The target is a DUF2325 domain-containing protein from Bacillota.

Target sequence: MSSILIVGGDRLGVIPEKLRAFGYTKVNHISGRKTKMVKKQIPYETNSILILTDYVNHNMLYSIKKQAANQKIPVYFAKRSWAYIEQSLKA

Starting nanobody, numbered sequentially along the chain: EVQLVESGGGLVQPGGSLRLSCVGSGRSFSLADVGWYRQAPGQEPEFLARILPDGDAGYADSVKGRFTISRDLAKSTVYLQMDYLKPEDTAVYYCNAFVRRYGKSAWGQGTQVTVSS

Structure prediction before any mutation:
Amino acid sequence: MSSILIVGGDRLGVIPEKLRAFGYTKVNHISGRKTKMVKKQIPYETNSILILTDYVNHNMLYSIKKQAANQKIPVYFAKRSWAYIEQSLKA
Amino acid sequence: EVQLVESGGGLVQPGGSLRLSCVGSGRSFSLADVGWYRQAPGQEPEFLARILPDGDAGYADSVKGRFTISRDLAKSTVYLQMDYLKPEDTAVYYCNAFVRRYGKSAWGQGTQVTVSS
């Protein structure tokens, strides 16, 4: 019922499964690689955005942060590790 | 657990105004980010506005300047004021409450808004 958008990183490992266990029943991912996603709208159902600082395109980060700020979507930053992600989500 | 009920929809002429209400129940409603969305037949849902527990608000570009979201914590209610309505605003309007602490959200049943001359 709640949705999180992960921005950045390549391989997520167990992160999507851990996020679902946390409560995010829908997990979307925009890879940090070069894509046309820089201009794409954040999915309408997005409740939170998780930015993985390890691999994220600068222009994509700027675009996503601007959209999130305009729409007041909470944004979390973390390294690609569940320990760091969990700490950020609980802060 | 949060439960939501929308109301205030109806038929209105172009250029008119409506105020939608989203009444929340449950102890967590005061902690929720509350958003308004709409869906017209045959279209994907669209985000409109969100208000945070502290009253800070954000809007989709498509409705900025025409729609205003507000919150009355004492009444457990979030409002969507819609001004200068256009036929393309015709849709079912939904509210959503998201409690960050638990990663949980709830949706209302929707209220129909029809803008027609």

All structures and binding outcomes here are computed predictions, not measurements.

## Mutant 1

Does Arg100→Leu/Ser105→Tyr gain or lose affinity relative to the starting design, the first reference?

Prediction: It loses a great deal.

In the reference, CDR3's Arg100 rests against target Pro74, while Ser105 touches target Ser2 and hydrogen-bonds to the target's Met1 backbone. The mutant cannot be placed reliably on the target. Losing a long cation or enlarging a small polar residue could each be responsible.

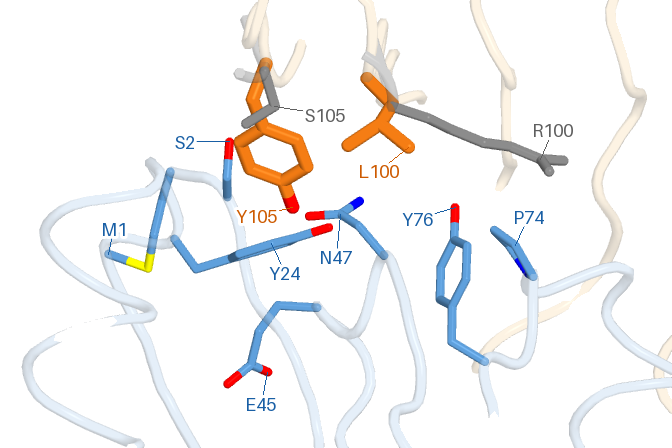
Arg100→Leu/Ser105→Tyr near target Met1, Ser2 and Pro74, with old side chains gray, new ones orange and target residues blue. Here and below, any dashes link polar atoms that lie close in one sampled model; some don't hold up in repeat predictions, and the text doesn't count them.

## Mutant 2

Does Val34→Met/Leu52→Phe improve complementarity with the target?

Prediction: No, binding worsens sharply.

CDR2's Leu52 lies against target Lys72, while CDR1's Val34 has no lasting contact. No dependable binding arrangement emerges with the larger side chains. Phenylalanine may crowd the lysine, or methionine may disturb the nanobody's own packing.

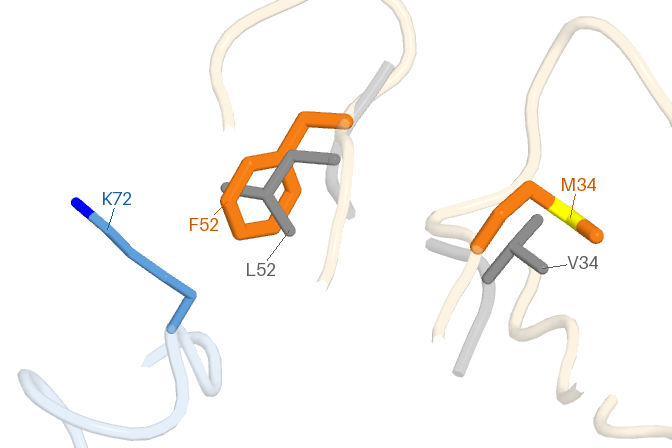
Val34→Met/Leu52→Phe, with target Lys72.

## Mutant 3

Does Leu31→Ile/Lys104→Ser hold the target more tightly?

Prediction: Seemingly yes.

CDR1 position 31 has no persistent target contact with either residue, and CDR3 position 104 only grazes target Ser2 before and after. The contacts do not explain the gain. Both swaps are carried forward, making this mutant the reference.

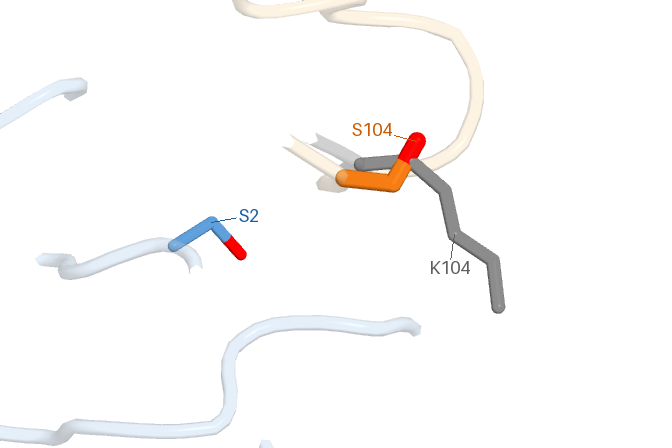
Lys104→Ser beside target Ser2.

## Mutant 4

In which direction does Arg50→Val/Phe98→Tyr shift affinity?

Prediction: Downward, likely by a long way.

CDR2's Arg50 hydrogen-bonds to the backbone of target Gln71, and CDR3's Phe98 nestles against target Ser2, Tyr24 and Asn47. The mutant's placement is uncertain. Valine's side chain cannot donate that bond, and tyrosine adds a hydroxyl that may not fit. The reference stands.

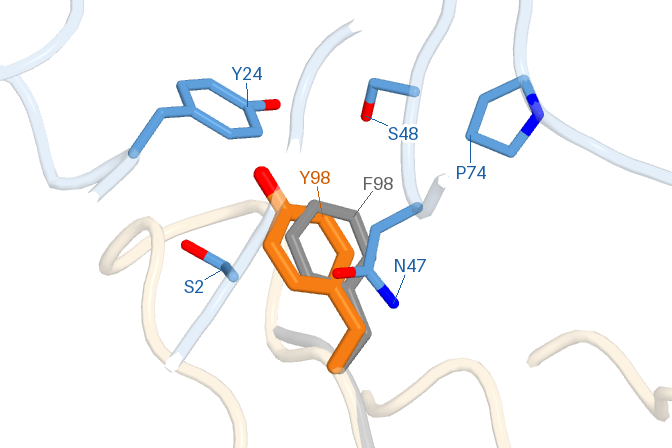
Phe98→Tyr laid onto the reference pose, near target Ser2, Tyr24 and Asn47.

## Mutant 5

Is Tyr59→Asn/Asn96→Gly better than, worse than or the same as the reference?

Prediction: Worse.

CDR2's Tyr59 shares a main-chain hydrogen bond with target Asn70, which Asn59 merely brushes. Glycine removes the bond from CDR3's Asn96 to target Asn47. Framework Phe47 gains contact with target Tyr44, and binder Ser105 gains hydrogen bonds to target Ser2, apparently without compensating.

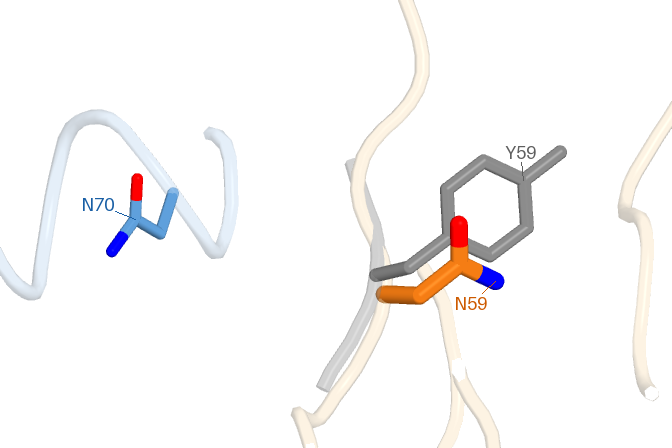
Tyr59→Asn beside target Asn70.

## Mutant 6

Does Arg50→Lys/Asp56→Leu gain or lose affinity?

Prediction: It loses heavily.

Lys50 keeps the bond to the target's Gln71 backbone and adds contact with target Lys72. In CDR2, Leu56 still touches that lysine but cannot form Asp56's salt bridge, a plausible cost. Framework Tyr37 also leaves target Tyr44, and binder Tyr59 loses its bond to target Asn70.

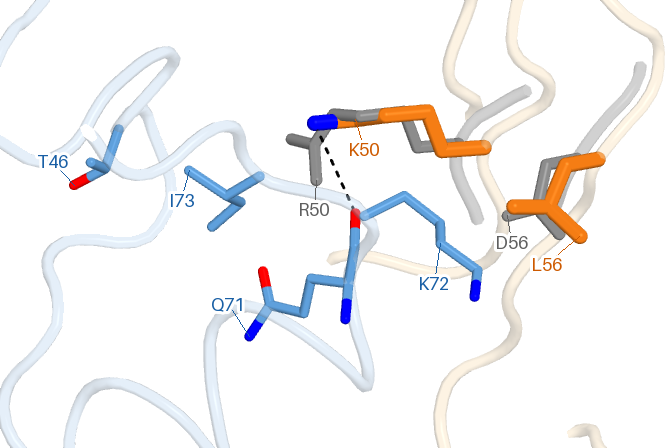
Arg50→Lys/Asp56→Leu near target Gln71 and Lys72.

## Mutant 7

Does Tyr59→Pro/Ser104→Val improve the fit at the interface?

Prediction: No, binding worsens.

Pro59 loses touch with target Asn70, while Val104 skims target Ser2 as serine does. Binder Arg50 gains contact with target Lys72, but binder Leu52 loses it. The Tyr37 contact with target Tyr44 and the Ser105 bond to target Met1 also go. Proline's constrained backbone may unsettle the wider interface.

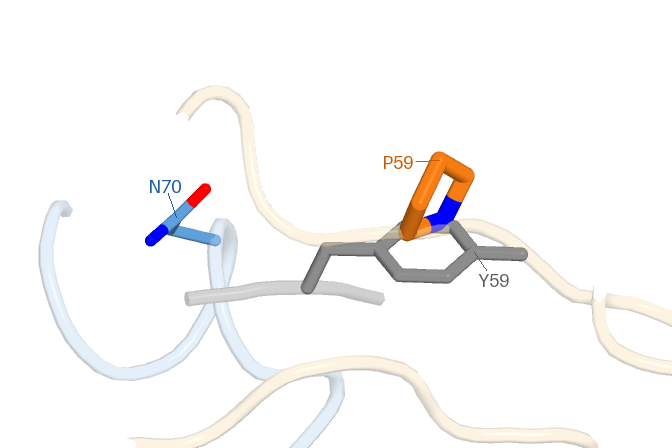
Tyr59→Pro beside target Asn70.

## Mutant 8

Does Gly58→Ser/Tyr102→Asp grip the target more tightly?

Prediction: Seemingly not; its grip loosens greatly.

CDR2's Gly58 lightly touches target residues 70 to 72. Serine presses against Gln71 and Lys72 there and bonds to the Gln71 backbone, but binder Tyr59 loses its bond to target Asn70. CDR3 position 102 stays marginal to target Phe22 and Gly23. The contacts do not account for so large a drop.

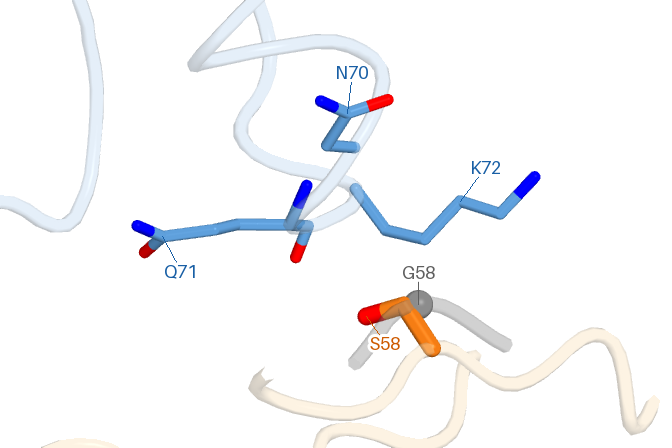
Gly58→Ser near target Asn70, Gln71 and Lys72.

## Mutant 9

Which way does Arg50→Gly/Arg100→Gln move affinity?

Prediction: Downward, probably steeply.

Glycine removes the side chain that reaches the target's Gln71 backbone, and glutamine puts a shorter, neutral group where Arg100 meets target Pro74. No reliable complex is modelled, and the two effects cannot be separated.

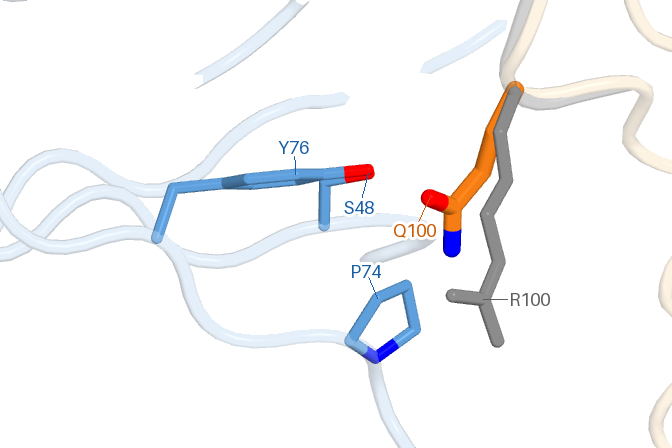
Arg100→Gln laid onto the reference pose, near target Ser48, Pro74 and Tyr76.

## Mutant 10

How does Arg100→Glu/Arg101→Gly compare with the reference?

Prediction: It is much worse.

Arg100 leans on target Pro74, while its CDR3 neighbor Arg101 only grazes target Phe22. The swaps remove both positive charges, add a negative one and make the loop more flexible. Any of these could explain why the mutant has no well-defined placement.

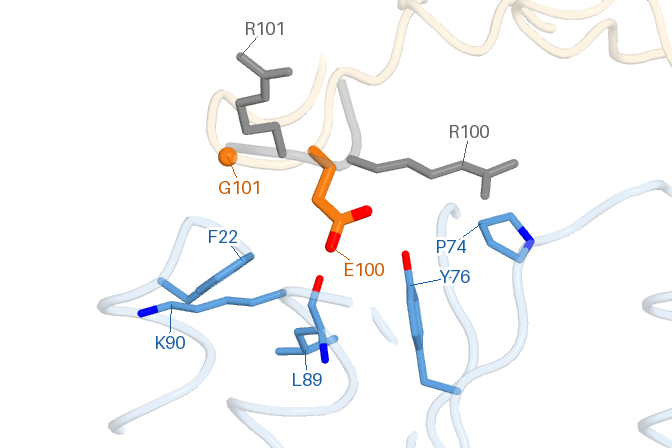
Arg100→Glu/Arg101→Gly laid onto the reference pose, near target Phe22, Pro74 and Tyr76.

## Mutant 11

Does Tyr59→Leu/Tyr102→Gln gain or lose affinity?

Prediction: Neither; affinity is about unchanged.

Leu59 gives up the main-chain bond to target Asn70 and keeps only slight contact. Gln102, like tyrosine, just brushes target Phe22 and Gly23. Neither aromatic ring appears essential, nor does the Asn70 bond, so its loss alone is unlikely to explain the earlier drops. The reference is kept.

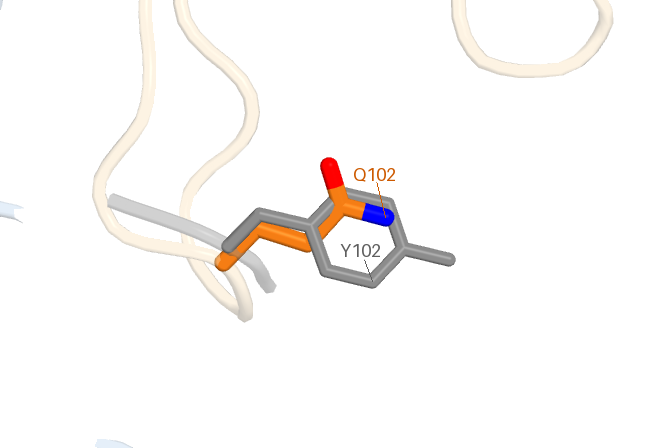
Tyr102→Gln, with no target residue close enough to draw.

## Mutant 12

Does Asp33→Ala/Arg100→Gln make the interface more complementary?

Prediction: No, binding worsens greatly.

Alanine removes the faint contact between CDR1's Asp33 and target Pro74. Gln100 also leaves Pro74, instead lying against target Tyr76 and hydrogen-bonding to it and to the target's Leu89 backbone. These bonds may be a poor substitute for arginine on Pro74, though the alanine could share the cost.

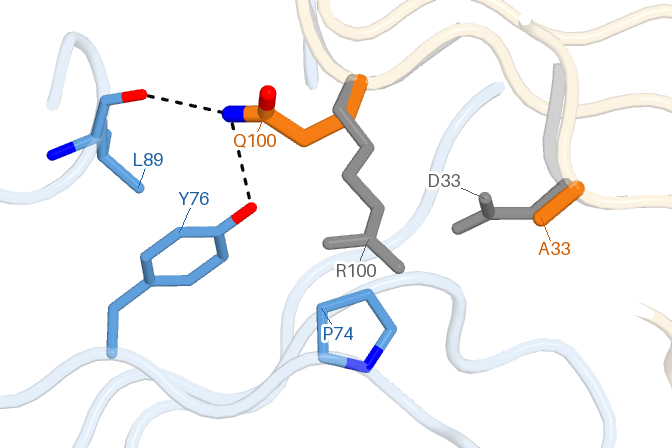
Asp33→Ala/Arg100→Gln near target Pro74, Tyr76 and Leu89.

## Mutant 13

Does Tyr59→Asp/Ser105→Val hold on more tightly?

Prediction: Seemingly not; its grip loosens.

Asp59 preserves the main-chain bond to target Asn70. Val105 touches target Met1 and Ser2 but loses Ser105's hydrogen bonds to their backbone, and binder Asn96 loses its bond to target Asn47. This suggests that the target's N-terminus favors a polar partner over hydrophobic contact alone.

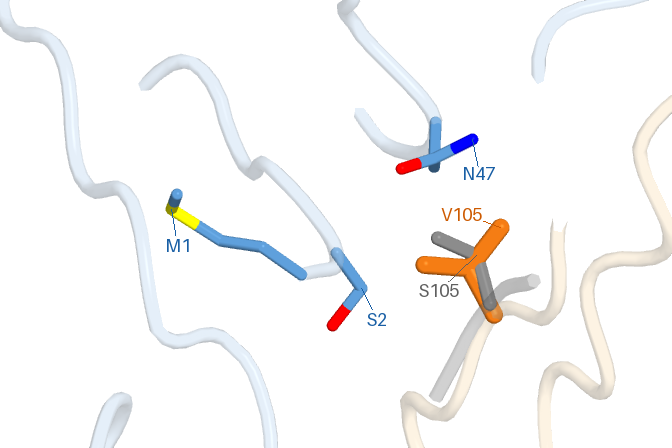
Ser105→Val near target Met1, Ser2 and Asn47.

## Mutant 14

In which direction does Arg50→Lys/Ser104→Asp shift affinity?

Prediction: Downward, likely by a wide margin.

The nanobody shifts on the target. Lys50 bonds to the backbone of target Tyr44 and Thr46 instead of Gln71, and Asp104 loses the light touch on target Ser2. Framework Tyr37 and Pro45 leave target Tyr44, Phe47 moves from target Gln71 to Tyr44 and Glu45, and Arg100 bonds to target Tyr76. Both mutants with Lys50 fare poorly, so positive charge alone may not replace arginine's forked hydrogen-bonding group.

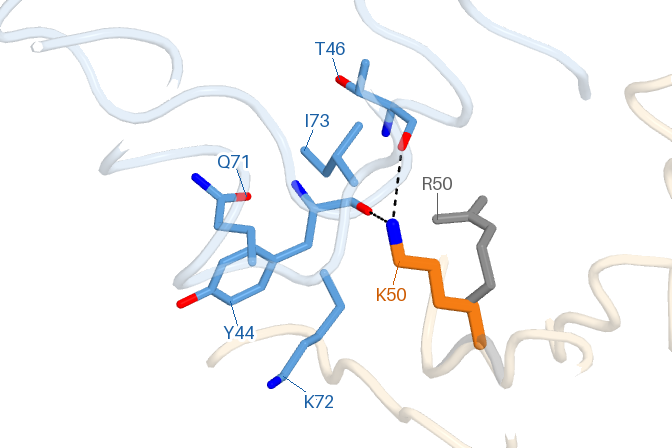
Arg50→Lys near target Tyr44, Thr46 and Gln71, with the old binder laid onto the new pose.

## Mutant 15

Is Ser28→Thr/Gly103→Pro better, worse or the same for binding?

Prediction: Better.

CDR1 position 28 has no lasting target contact either way. In CDR3, Gly103's main-chain bond to target Ser2 gives way to a proline ring seated against target Ser2, Phe22, Gly23 and Tyr24. Filling this patch and stiffening the loop is the likelier source of the gain, though the swaps are not tried separately.

Binder Arg50 gains contact with target Lys72, and Ser105 trades a side-chain bond to target Met1 for a main-chain bond to target Ser2. Binder Phe98 leaves Ser2, and Asn96 loses its bond to target Asn47. Both swaps enter the new reference.

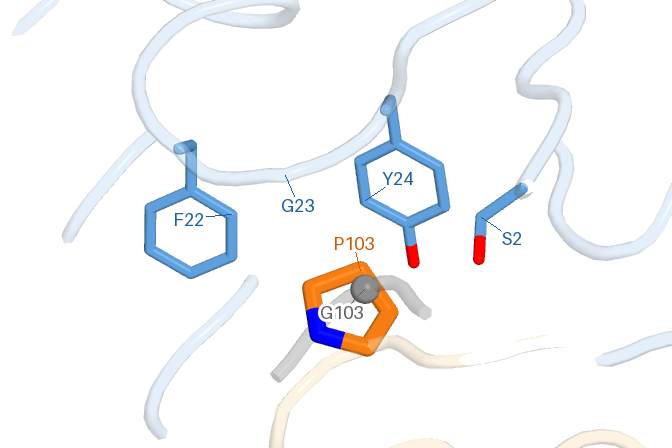
Gly103→Pro beside target Ser2, Phe22, Gly23 and Tyr24.

## Mutant 16

Does Ala57→Thr/Ser105→Tyr gain or lose affinity?

Prediction: It loses a lot.

CDR2 position 57 only skims target Lys72 with either residue. Tyr105 lies against target Met1 and Ser2 and bonds to the Met1 backbone, but Ser105's main-chain bonds to both residues vanish. The bulky ring may keep the two chains from pairing closely.

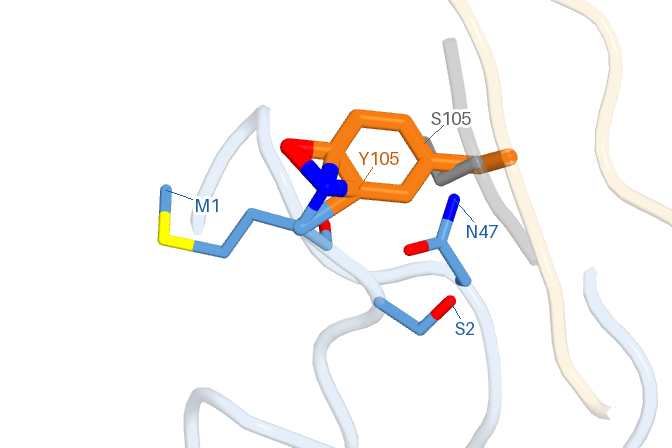
Ser105→Tyr near target Met1, Ser2 and Asn47.

## Mutant 17

Does Arg50→Met/Gly58→Asp improve complementarity?

Prediction: No, binding worsens severely.

Arg50 bonds to the target's Gln71 backbone and rests on Lys72, while Gly58 grazes target Asn70 and Lys72. The mutant has no trustworthy placement. Methionine offers length without a hydrogen-bond donor, and aspartate may crowd the space that glycine leaves.

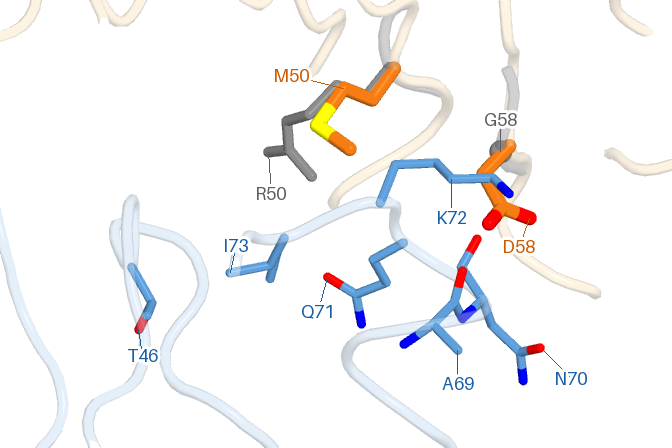
Arg50→Met/Gly58→Asp laid onto the reference pose, near target Asn70, Gln71 and Lys72.

## Mutant 18

Does Pro103→Tyr/Ser105→Tyr cling to the target more tightly?

Prediction: Seemingly not; its grip is far looser.

Tyr103 keeps proline's contacts with target Phe22, Gly23 and Tyr24 but loses Ser2. Tyr105 touches target Met1, Ser2 and Asn47 without serine's hydrogen bonds. Binder Phe98 regains target Ser2, while Arg50 leaves target Lys72. Every mutant carrying Tyr105 drops sharply, so this one says little about Tyr103 itself.

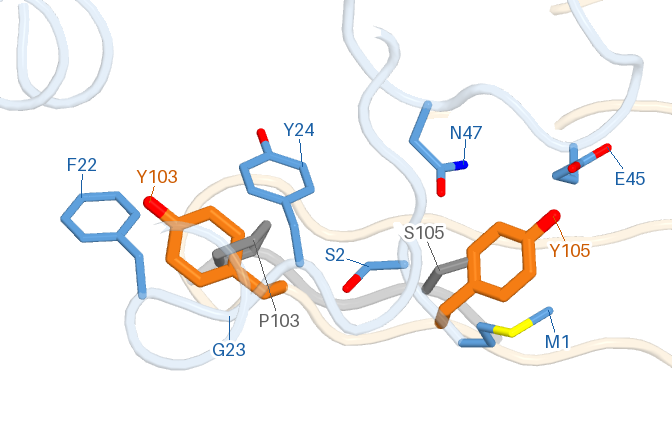
Pro103→Tyr/Ser105→Tyr near target Met1, Ser2, Phe22 and Tyr24.

## Mutant 19

Which way does Arg50→Leu/Ala57→Gln shift affinity?

Prediction: Downward, likely far.

Leucine cannot supply Arg50's bond to the target's Gln71 backbone, and glutamine adds bulk where Ala57 brushes target Lys72. The modelled placement is unreliable. The result fits the other arginine replacements at position 50, and the reference stands.

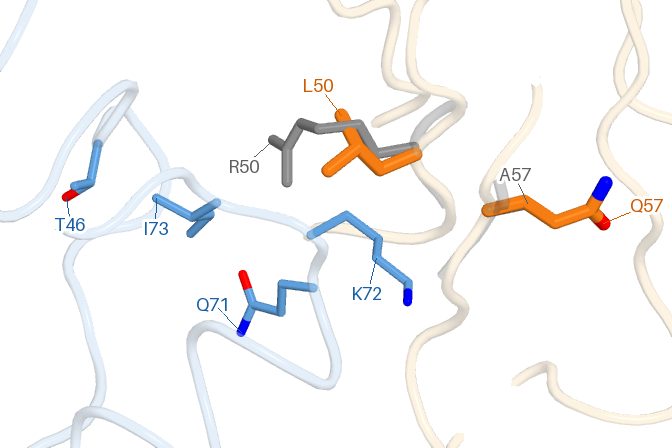
Arg50→Leu/Ala57→Gln laid onto the reference pose, near target Gln71 and Lys72.

## What the predictions favor

The best design is mutant 15, carrying Ser28→Thr/Leu31→Ile/Gly103→Pro/Lys104→Ser. It is predicted to bind far better than the start, through a confidently modelled interface.

Final sequence: EVQLVESGGGLVQPGGSLRLSCVGSGRTFSIADVGWYRQAPGQEPEFLARILPDGDAGYADSVKGRFTISRDLAKSTVYLQMDYLKPEDTAVYYCNAFVRRYPSSAWGQGTQVTVSS

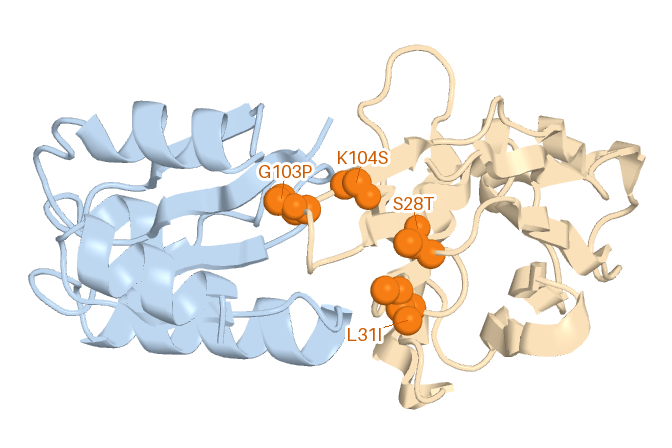
The final complex, with the target pale blue, the binder pale orange and side chains that differ from the start as orange spheres.

Around the target's helical Gln71 and the adjoining loop residue Lys72, the predictions favor arginine at binder position 50 to bond to the backbone, leucine at 52 for nonpolar contact and aspartate at 56 for the salt bridge. Framework Phe47 lies against target Gln71, while Tyr37 and Pro45 meet target Tyr44.

In CDR3, they favor phenylalanine at 98 against target Tyr24 and Asn47, arginine at 100 on target Pro74, and proline at 103 in the patch formed by target Ser2, Phe22, Gly23 and Tyr24. A small, polar serine at 105 suits main-chain pairing with the target's N-terminus. Serine is also favored at 104, for reasons the contacts leave unclear, while Leu59 and Gln102 are tolerated together.

Because every swap comes paired with another, the cautions rest on recurring patterns. The predictions argue against replacing Arg50 or Arg100, putting tyrosine or valine at 105, and trading established contacts for new hydrogen bonds that merely look attractive.